# A nanobody against subunit B of an NADP-reducing hydrogenase

The starting design was a 123-residue nanobody that sat across a helix and a neighbouring strand of its target, subunit B of the NADP-reducing hydrogenase from Bacillota. All structures here were predicted, and every effect on binding was computed from those models rather than measured.

Target sequence, possibly a single domain of the subunit: MRTLEDLNKLRDKLQAEISIRERKQEITVNVSMGTCGIAAGARETMKTLIEEISSKNIKDIALTQTGCLGACQQEPLVQIQKGGEKVTYINVDQEKARQIVNRHLLEGKVIEQWTKPEE

Starting nanobody: QVQLVETGGGLVQAGGSLRLSCAASGSTSSIAAMGWFRQAPGKEREFVATIVISNGLKYYADSVKGRFTISRDNGKNMVYLQMHSLKPEDTAIYYCAADDSTTSIEEDDFDYWGQGTQVTVSS

Backbone model:
Amino acid sequence: MRTLEDLNKLRDKLQAEISIRERKQEITVNVSMGTCGIAAGARETMKTLIEEISSKNIKDIALTQTGCLGACQQEPLVQIQKGGEKVTYINVDQEKARQIVNRHLLEGKVIEQWTKPEE
Amino acid sequence: QVQLVETGGGLVQAGGSLRLSCAASGSTSSIAAMGWFRQAPGKEREFVATIVISNGLKYYADSVKGRFTISRDNGKNMVYLQMHSLKPEDTAIYYCAADDSTTSIEEDDFDYWGQGTQVTVSS
């Protein structure tokens, strides 16, 4: 019987489960970085998000990029997801990006007037 | 004046896991961002993940989100890339990169590069 081997397997499994829980608490911020998004300034939007999140020392944020989301007139899109809830902002320039960080990420308040219309 | 050394590459079967490590040495006090890039044979080097050293803000390529995790140990000037659910298309030379700007997210933003470590994922 290899009891130590069994304990090591349990430890590895528990560490993986902790990592999954930590990611579920993490807020994901996604920026559309396809051809339309980049032409509309998505790189500047992403860099502004990074700068503002870092200067405010906001924790538990992960940034990602996606390709084109098919809505060129609404790009750059910024999607904020925590758990199963997702908010999508449209036409996010650098100033909107700063406000999204300060209002949504810091204060938890959705800026409804900038959200993507349903359907 | 900054030296980056990658370790942890190797051969692994699809679905497997690897952990890459990057040790920074030299004049490291100004480093604000570190990250990982990769280059598959015949392709351009592509972004994988970065982390802001001061606060741990992470940035991922869409292709690795949910499978890879970047992390840091600032006390040891180490950055890690934990890779899970590896696919044959993850096969590449993985490079550690560092820069003194927190907004460094593209290949051209990074001034310091390691020599790379090979990751091969067999089907």
């Amino acid at each position: 019987m290899r009891t130590l081997e069994d304990l090591n397997k349990l430890r590895d499994k528990l560490q993986a489960e902790i990592s999954i829980r930590e990611r579920k608490q993490e807020i994901t911020v996604n920026v559309s970085m396809g051809t339309c998004g980049i032409a509309a300034g998505a790189r500047e939007t992403m860099k502004t998000l990074i700068e503002e999140i870092s200067s405010k020392n906001i924790k538990d944020i992960a940034l990602t990029q996606t390709g084109c989301l098919g809505a060129c007139q609404q790009e750059p899109l910024v999607q904020i997801q925590k758990g199963g809830e997702k908010v999508t902002y449209i036409n996010v320039d650098q100033e909107k990006a700063r406000q999204i960080v300060n209002r949504h990420l810091l204060e938890g308040k959705v800026i409804e007037q900038w959200t993507k219309p349903e359907e | 004046q900054v030296q980056l050394v990658e370790t942890g590459g190797g051969l692994v079967q699809a679905g497997g896991s690897l952990r890459l490590s990057c040790a920074a040495s030299g004049s490291t006090s100004s480093i604000a961002a570190m990250g990982w890039f990769r280059q598959a044979p015949g392709k351009e080097r592509e972004f994988v993940a970065t982390i802001v050293i001061s606060n741990g803000l992470k940035y991922y390529a869409d292709s690795v989100k949910g499978r890879f995790t970047i992390s840091r140990d600032n006390g040891k000037n180490m950055v890690y890339l934990q890779m899970h659910s590896l696919k044959p298309e993850d096969t590449a030379i993985y490079y550690c990169a560092a820069d003194d700007s927190t907004t460094s997210i593209e290949e051209d933003d990074f001034d310091y590069w390691g020599q790379g470590t090979q990751v091969t994922v067999s089907s």

Numbering runs sequentially along each chain, without an antibody scheme. The nanobody's CDR2 and the framework after it lay along the strand, with K58 and Y60 hydrogen bonding through their backbones to that of target L63, while L57 and Y59 reached hydrophobic residues between strand and helix. CDR3 covered the helix with T103 and I105, and its E106 and D109 formed salt bridges with target R43 and K47, respectively. Each mutant was built on and compared with the baseline, meaning the best design up to that point.

## CDR2 between the helix and the strand

If L57M were made, the models suggested, binding would probably be compromised. The leucine had nestled among target I50, I53, I61 and L63, whereas the methionine mutant could not be placed reliably on the target. Methionine is also hydrophobic, but its flexible, unbranched chain may have filled that space less well.

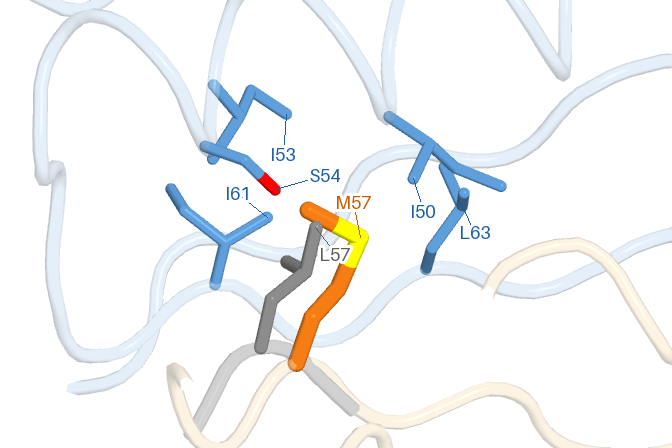
L57M beside target I50, I53, I61 and L63, with the old side chain gray, the new one orange and target residues blue. Dashes in these pictures mark polar contacts in a single prediction; the text counts only contacts that most of the models share.

The L57V mutant seemed, in the predictions, to bind less strongly than the baseline. It too lacked a dependable pose. Valine is branched but a carbon shorter than leucine, so it probably could not reach as far into the same cluster. L57 stayed.

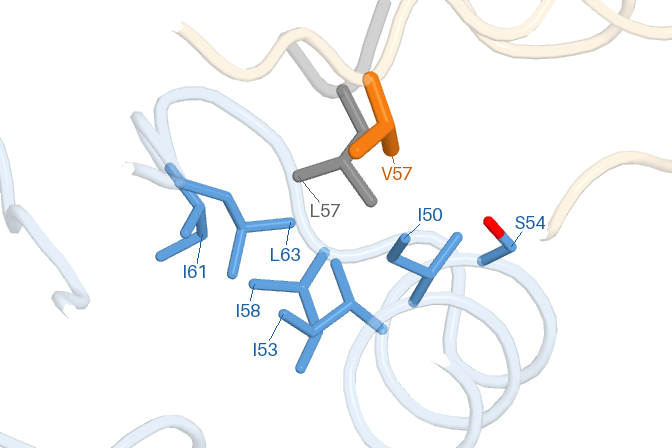
L57V with target I50, I53, I61 and L63.

Introduced into the nanobody, V52I was a predicted setback for binding. V52 had only grazed target I50 and S54, and with isoleucine the arrangement of the complex became uncertain. Such light contacts did not explain the loss.

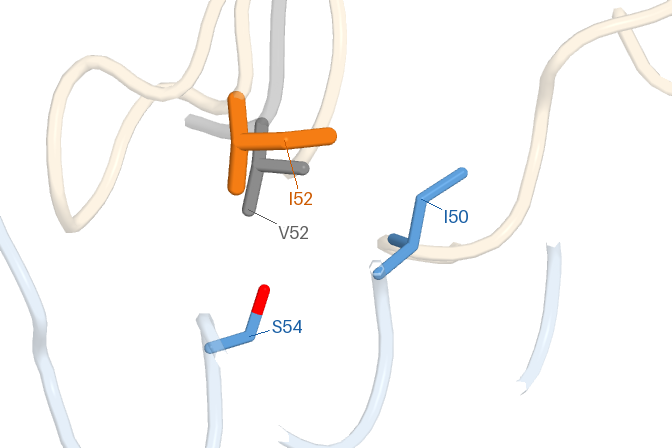
V52I near target I50 and S54.

## CDR3 on the helix

With T103P, binding was expected to suffer. The threonine had rested against target K47 and E51, and no trustworthy complex emerged for the mutant. Proline removes both the hydroxyl and the backbone NH and restricts the chain, which may have disturbed how CDR3 lay on the helix.

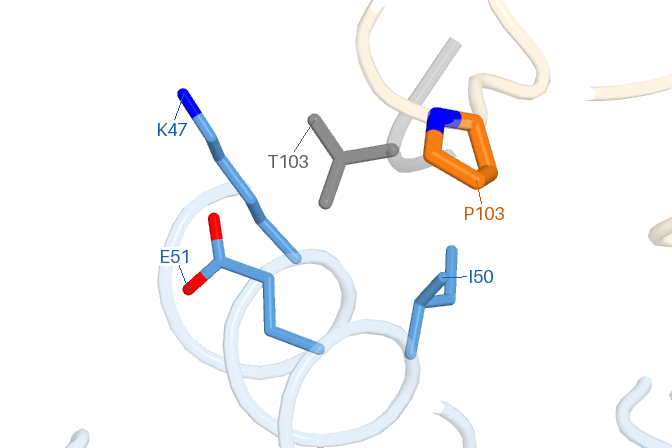
T103P with target K47, I50 and E51.

The I105E mutant appeared to be a weaker binder than the baseline when modelled. I105 had lain against target M46, K47 and I50, and the glutamate version had no well-defined binding mode. A nearby lysine can make an acid look attractive, but here the charge was probably being forced onto a largely nonpolar surface.

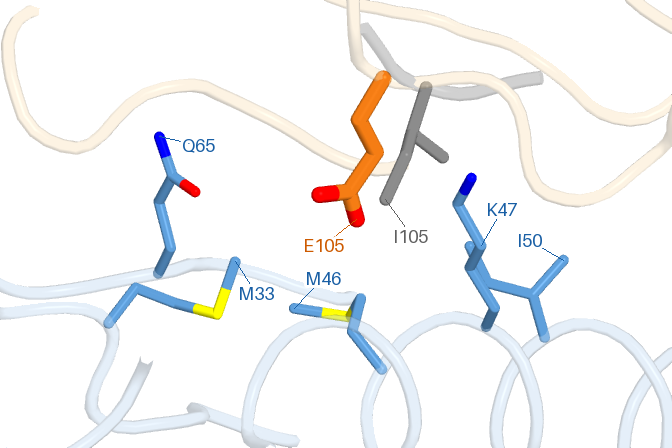
I105E laid onto the earlier design's pose, with target M46, K47 and I50.

T103S was computed to be a step backward for binding. The packing on target K47 and E51 could no longer be assessed, because the pose was unreliable. Serine keeps threonine's hydroxyl and drops its methyl, so this result and the proline one suggested that threonine's branched shape mattered. The starting design remained the baseline.

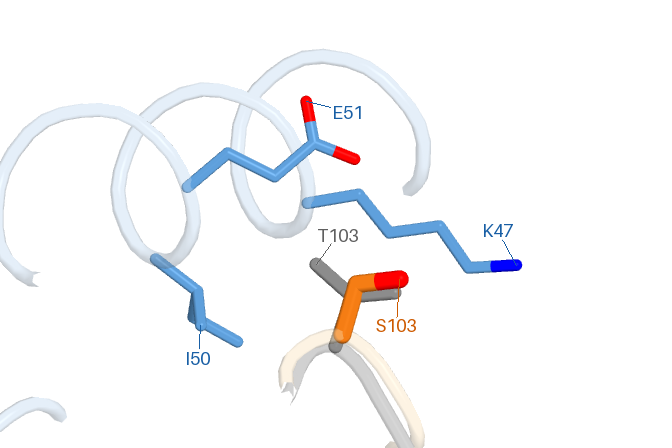
T103S beside target K47, I50 and E51.

## In and around the helix contact

Were A33V made, binding would probably improve, according to the prediction. Neither alanine nor valine at this CDR1 position touched the target consistently, and the nanobody's Y59 lost its packing on target Q65, so the contacts did not account for the gain. Valine may have supported the binding loops from within the nanobody. A33V was carried forward.

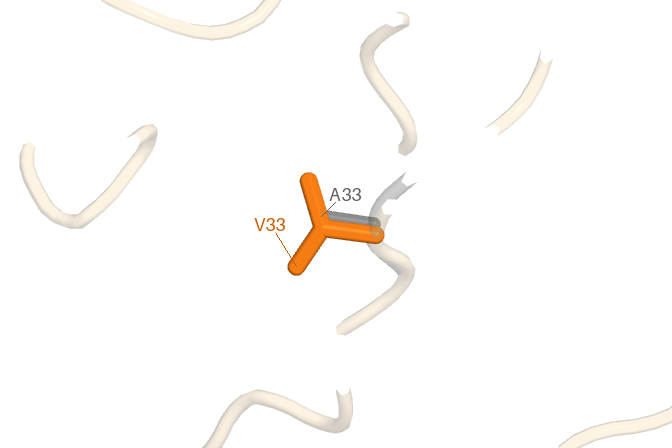
A33V, with no target residue close enough to be drawn.

It seemed from the modelling that the I105L mutant bound less strongly than this new baseline. Isoleucine had been packing on target M46 and K47, while leucine left the placement in doubt. The two have the same size and differ in where they branch, so hydrophobicity alone was apparently not enough at this position.

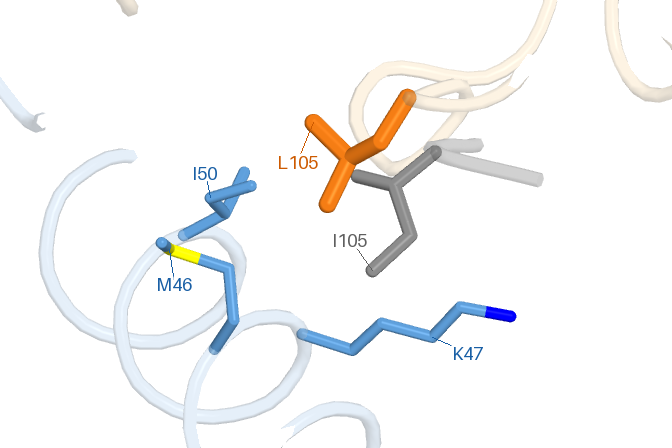
I105L with target M46, K47 and I50.

Introduced into CDR2, V52Y was predicted to be neutral for binding. Tyrosine packed against target I50, which valine had merely brushed. Elsewhere, the nanobody's E106 gained packing on target R43, but its D109 lost the salt bridge to target K47. These changes may have cancelled out, and V52 was kept.

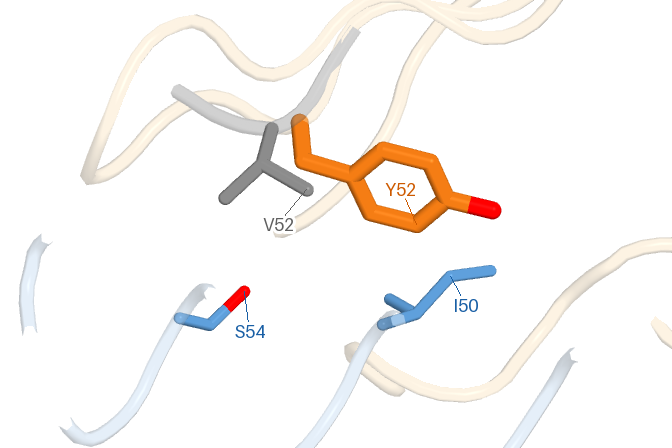
V52Y beside target I50 and S54.

## The strand pairing and the contacts beside it

With K58P, binding was expected to improve greatly. Lysine had formed a salt bridge with target E26; proline gave that up, packed on target A62 and kept the backbone hydrogen bond to target L63, presumably through its carbonyl. The nanobody also gained a hydrogen bond from N55 to target S54, along with packing of Y59 on target Q65 and of E106 on target R43. Proline's ring may have held CDR2 in a shape suited to the strand, seating the whole nanobody better. K58P joined A33V in the baseline.

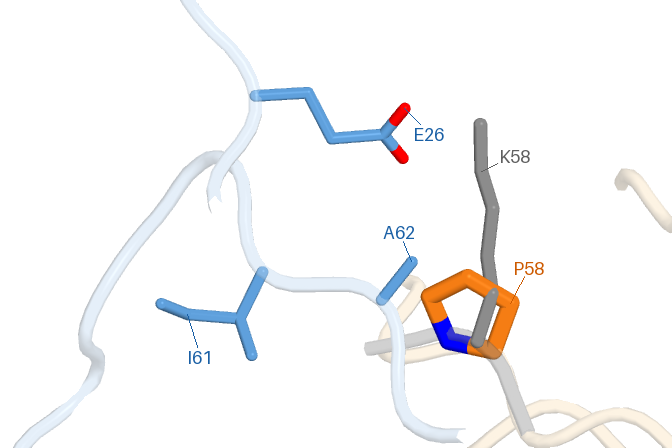
K58P with target E26, I61 and A62.

The P58L mutant appeared in the models to bind far less strongly than the baseline. Leucine kept the backbone bond to target L63 and added one to target I61, but the packing on target A62 disappeared, as did the bond from the nanobody's N55 to target S54. Proline's rigidity and compact fit were probably worth more than the extra backbone bonding.

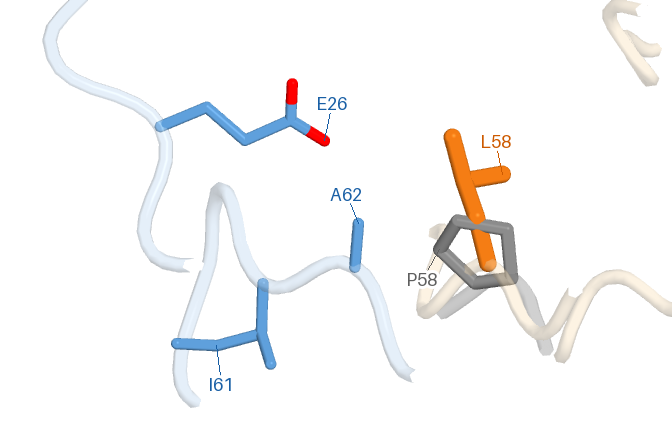
P58L with target E26, I61 and A62.

Introduced together, L57F/Y59I were a predicted setback. Phenylalanine retained leucine's partners and also reached target A62. Y59 had packed on target M46, L63, T64 and Q65 and hydrogen bonded to the last of these, whereas isoleucine touched only target I50 and L63. The nanobody's Y60 and K65 came off target T64, with Y60 moving to target A62 and D62 meeting T64 instead, and its N55 switched to the backbone of target S54. The nanobody seemed to have shifted against the strand, though neither mutation could be blamed alone.

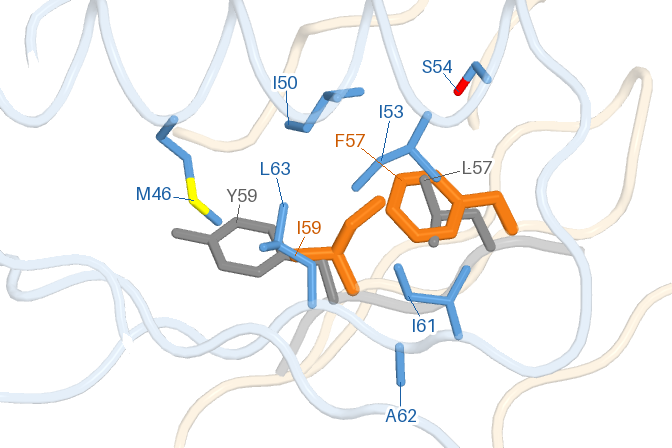
L57F/Y59I among target M46, I50, I53, I61, A62 and L63.

If L57A/T103V were made, predicted binding would be severely compromised. L57 had filled the cluster around target I50 and L63, and T103 had lain on target K47 and E51, but the double mutant gave no credible pose. Alanine removes most of leucine's packing surface, a plausible cause given the earlier results at 57. However, valine removes the hydroxyl at 103, and the two effects were not separated.

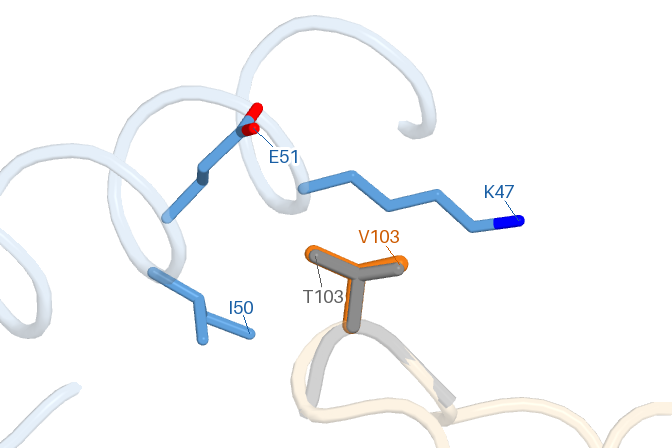
T103V laid onto the earlier design's pose, with target K47, I50 and E51.

The E106S mutant seemed, by computation, to bind about as strongly as the baseline. Glutamate had both packed on target R43 and formed a salt bridge with it, while serine made no lasting contact. That ion pair probably contributed little overall, as often happens where water competes for the charges. E106 stayed in the baseline.

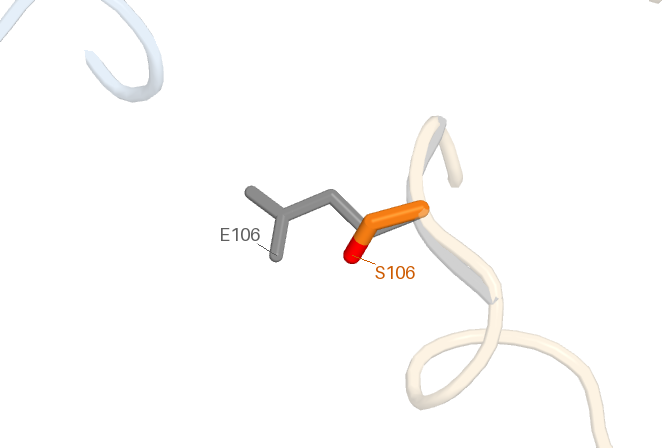
E106S, with the old binder laid onto the new pose and no target residue close enough to be drawn.

Placed in the baseline, P58Y was a large setback for predicted binding. Proline had packed on target A62 and bonded to the backbone of target L63, but the tyrosine mutant could not be positioned with confidence. Lysine, leucine and tyrosine had now all fallen well short of proline despite their different chemistries, which pointed to its small, constrained ring.

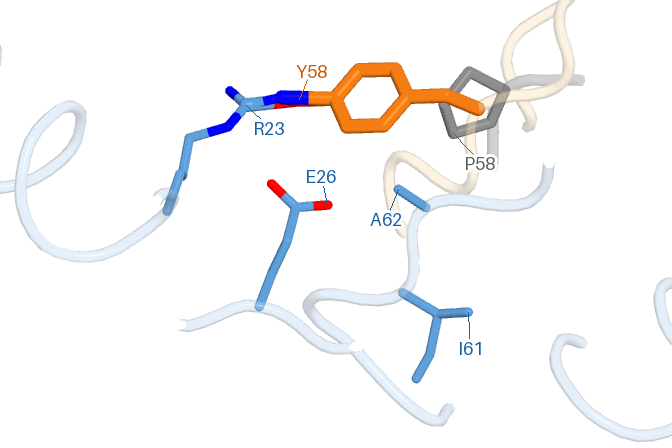
P58Y near target R23, E26, I61 and A62.

With P58L/I105W, binding would probably be much weaker, the models indicated. The mutations replaced the proline on target A62 and the isoleucine on target M46 and K47, and no convincing complex resulted. P58L had been very costly by itself, so tryptophan's share was unknown, although its bulk could be awkward where even leucine had fared poorly.

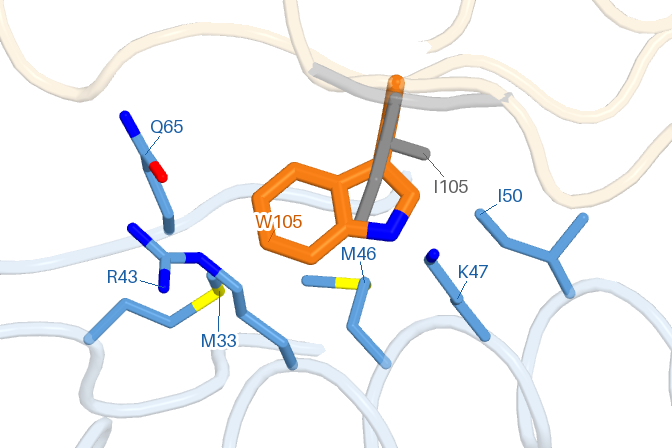
I105W laid onto the earlier design's pose, with target R43, M46, K47 and I50.

## The charged edge of CDR3

It seemed from the predictions that the E106D/D109E mutant bound more strongly than the baseline. The shorter D106 still packed on target R43 and paired with its charge, and the longer E109 preserved the salt bridge to target K47. The nanobody's Y59 lost its hydrogen bond to target Q65. The new lengths may have suited the spacing of the basic residues, but the contacts offered no clear explanation, and neither mutation was tested alone. Both were carried forward.

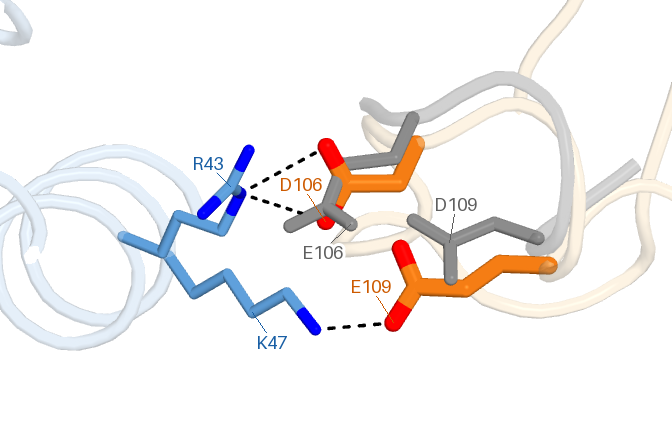
E106D/D109E with target R43 and K47.

Introduced into that design, D106T was a neutral change for modelled binding. Threonine kept the packing on target R43 without the salt bridge, and the nanobody's Y59 regained its hydrogen bond to target Q65. As with serine earlier, the charge at 106 looked dispensable. D106 was retained.

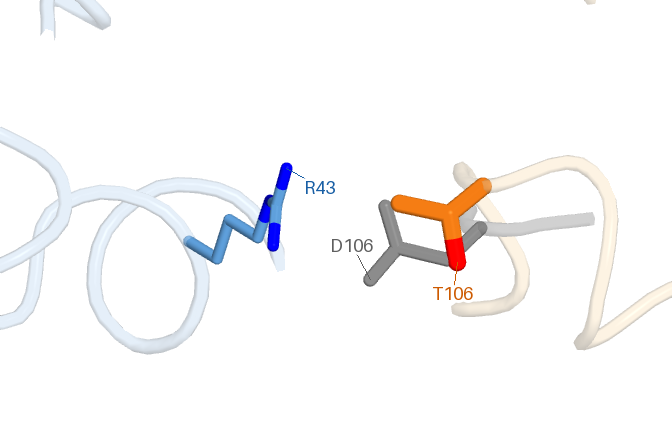
D106T beside target R43.

## The interface as a whole

The best design was A33V/K58P/E106D/D109E. It was predicted to bind far better than the starting nanobody, and its interface was modelled with confidence.

Final nanobody: QVQLVETGGGLVQAGGSLRLSCAASGSTSSIAVMGWFRQAPGKEREFVATIVISNGLPYYADSVKGRFTISRDNGKNMVYLQMHSLKPEDTAIYYCAADDSTTSIDEDEFDYWGQGTQVTVSS

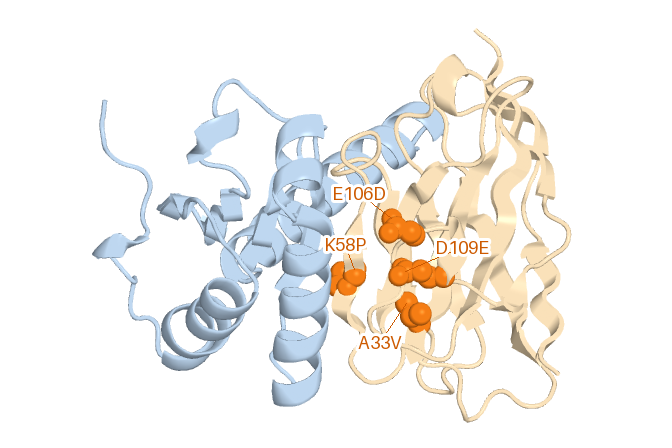
The whole final complex, with the target pale blue, the binder pale orange and the side chains that differ from the start as orange spheres.

Against this target, the predictions favored a binder that paired its backbone with the exposed strand and filled the hydrophobic space beside it. In the final nanobody, P58 bonded to the backbone of target L63, and Y60 to that of target L63 and Q65, while framework D62 and K65 packed along the same strand. Proline at 58 gave the largest gain, and lysine, leucine and tyrosine were all much poorer there. Position 57 favored leucine against target I50, I53, I61 and L63, over either methionine or valine. Tyrosine at 59 looked worth keeping, though it was only replaced in a double mutant.

On the target's helix, the models preferred the beta-branched side chains of the nanobody's T103 and I105, disfavoring proline or serine at 103 and glutamate or leucine at 105. Opposite target R43 and K47, aspartate at 106 with glutamate at 109 did better than the reverse, although 106 also tolerated a small, uncharged polar residue. Away from direct contact, valine was preferred to alanine at 33, while enlarging V52 brought no benefit. The changes to avoid, by these predictions, were removing P58 and reshaping the side chains at 57, 103 and 105, where even conservative substitutions were costly.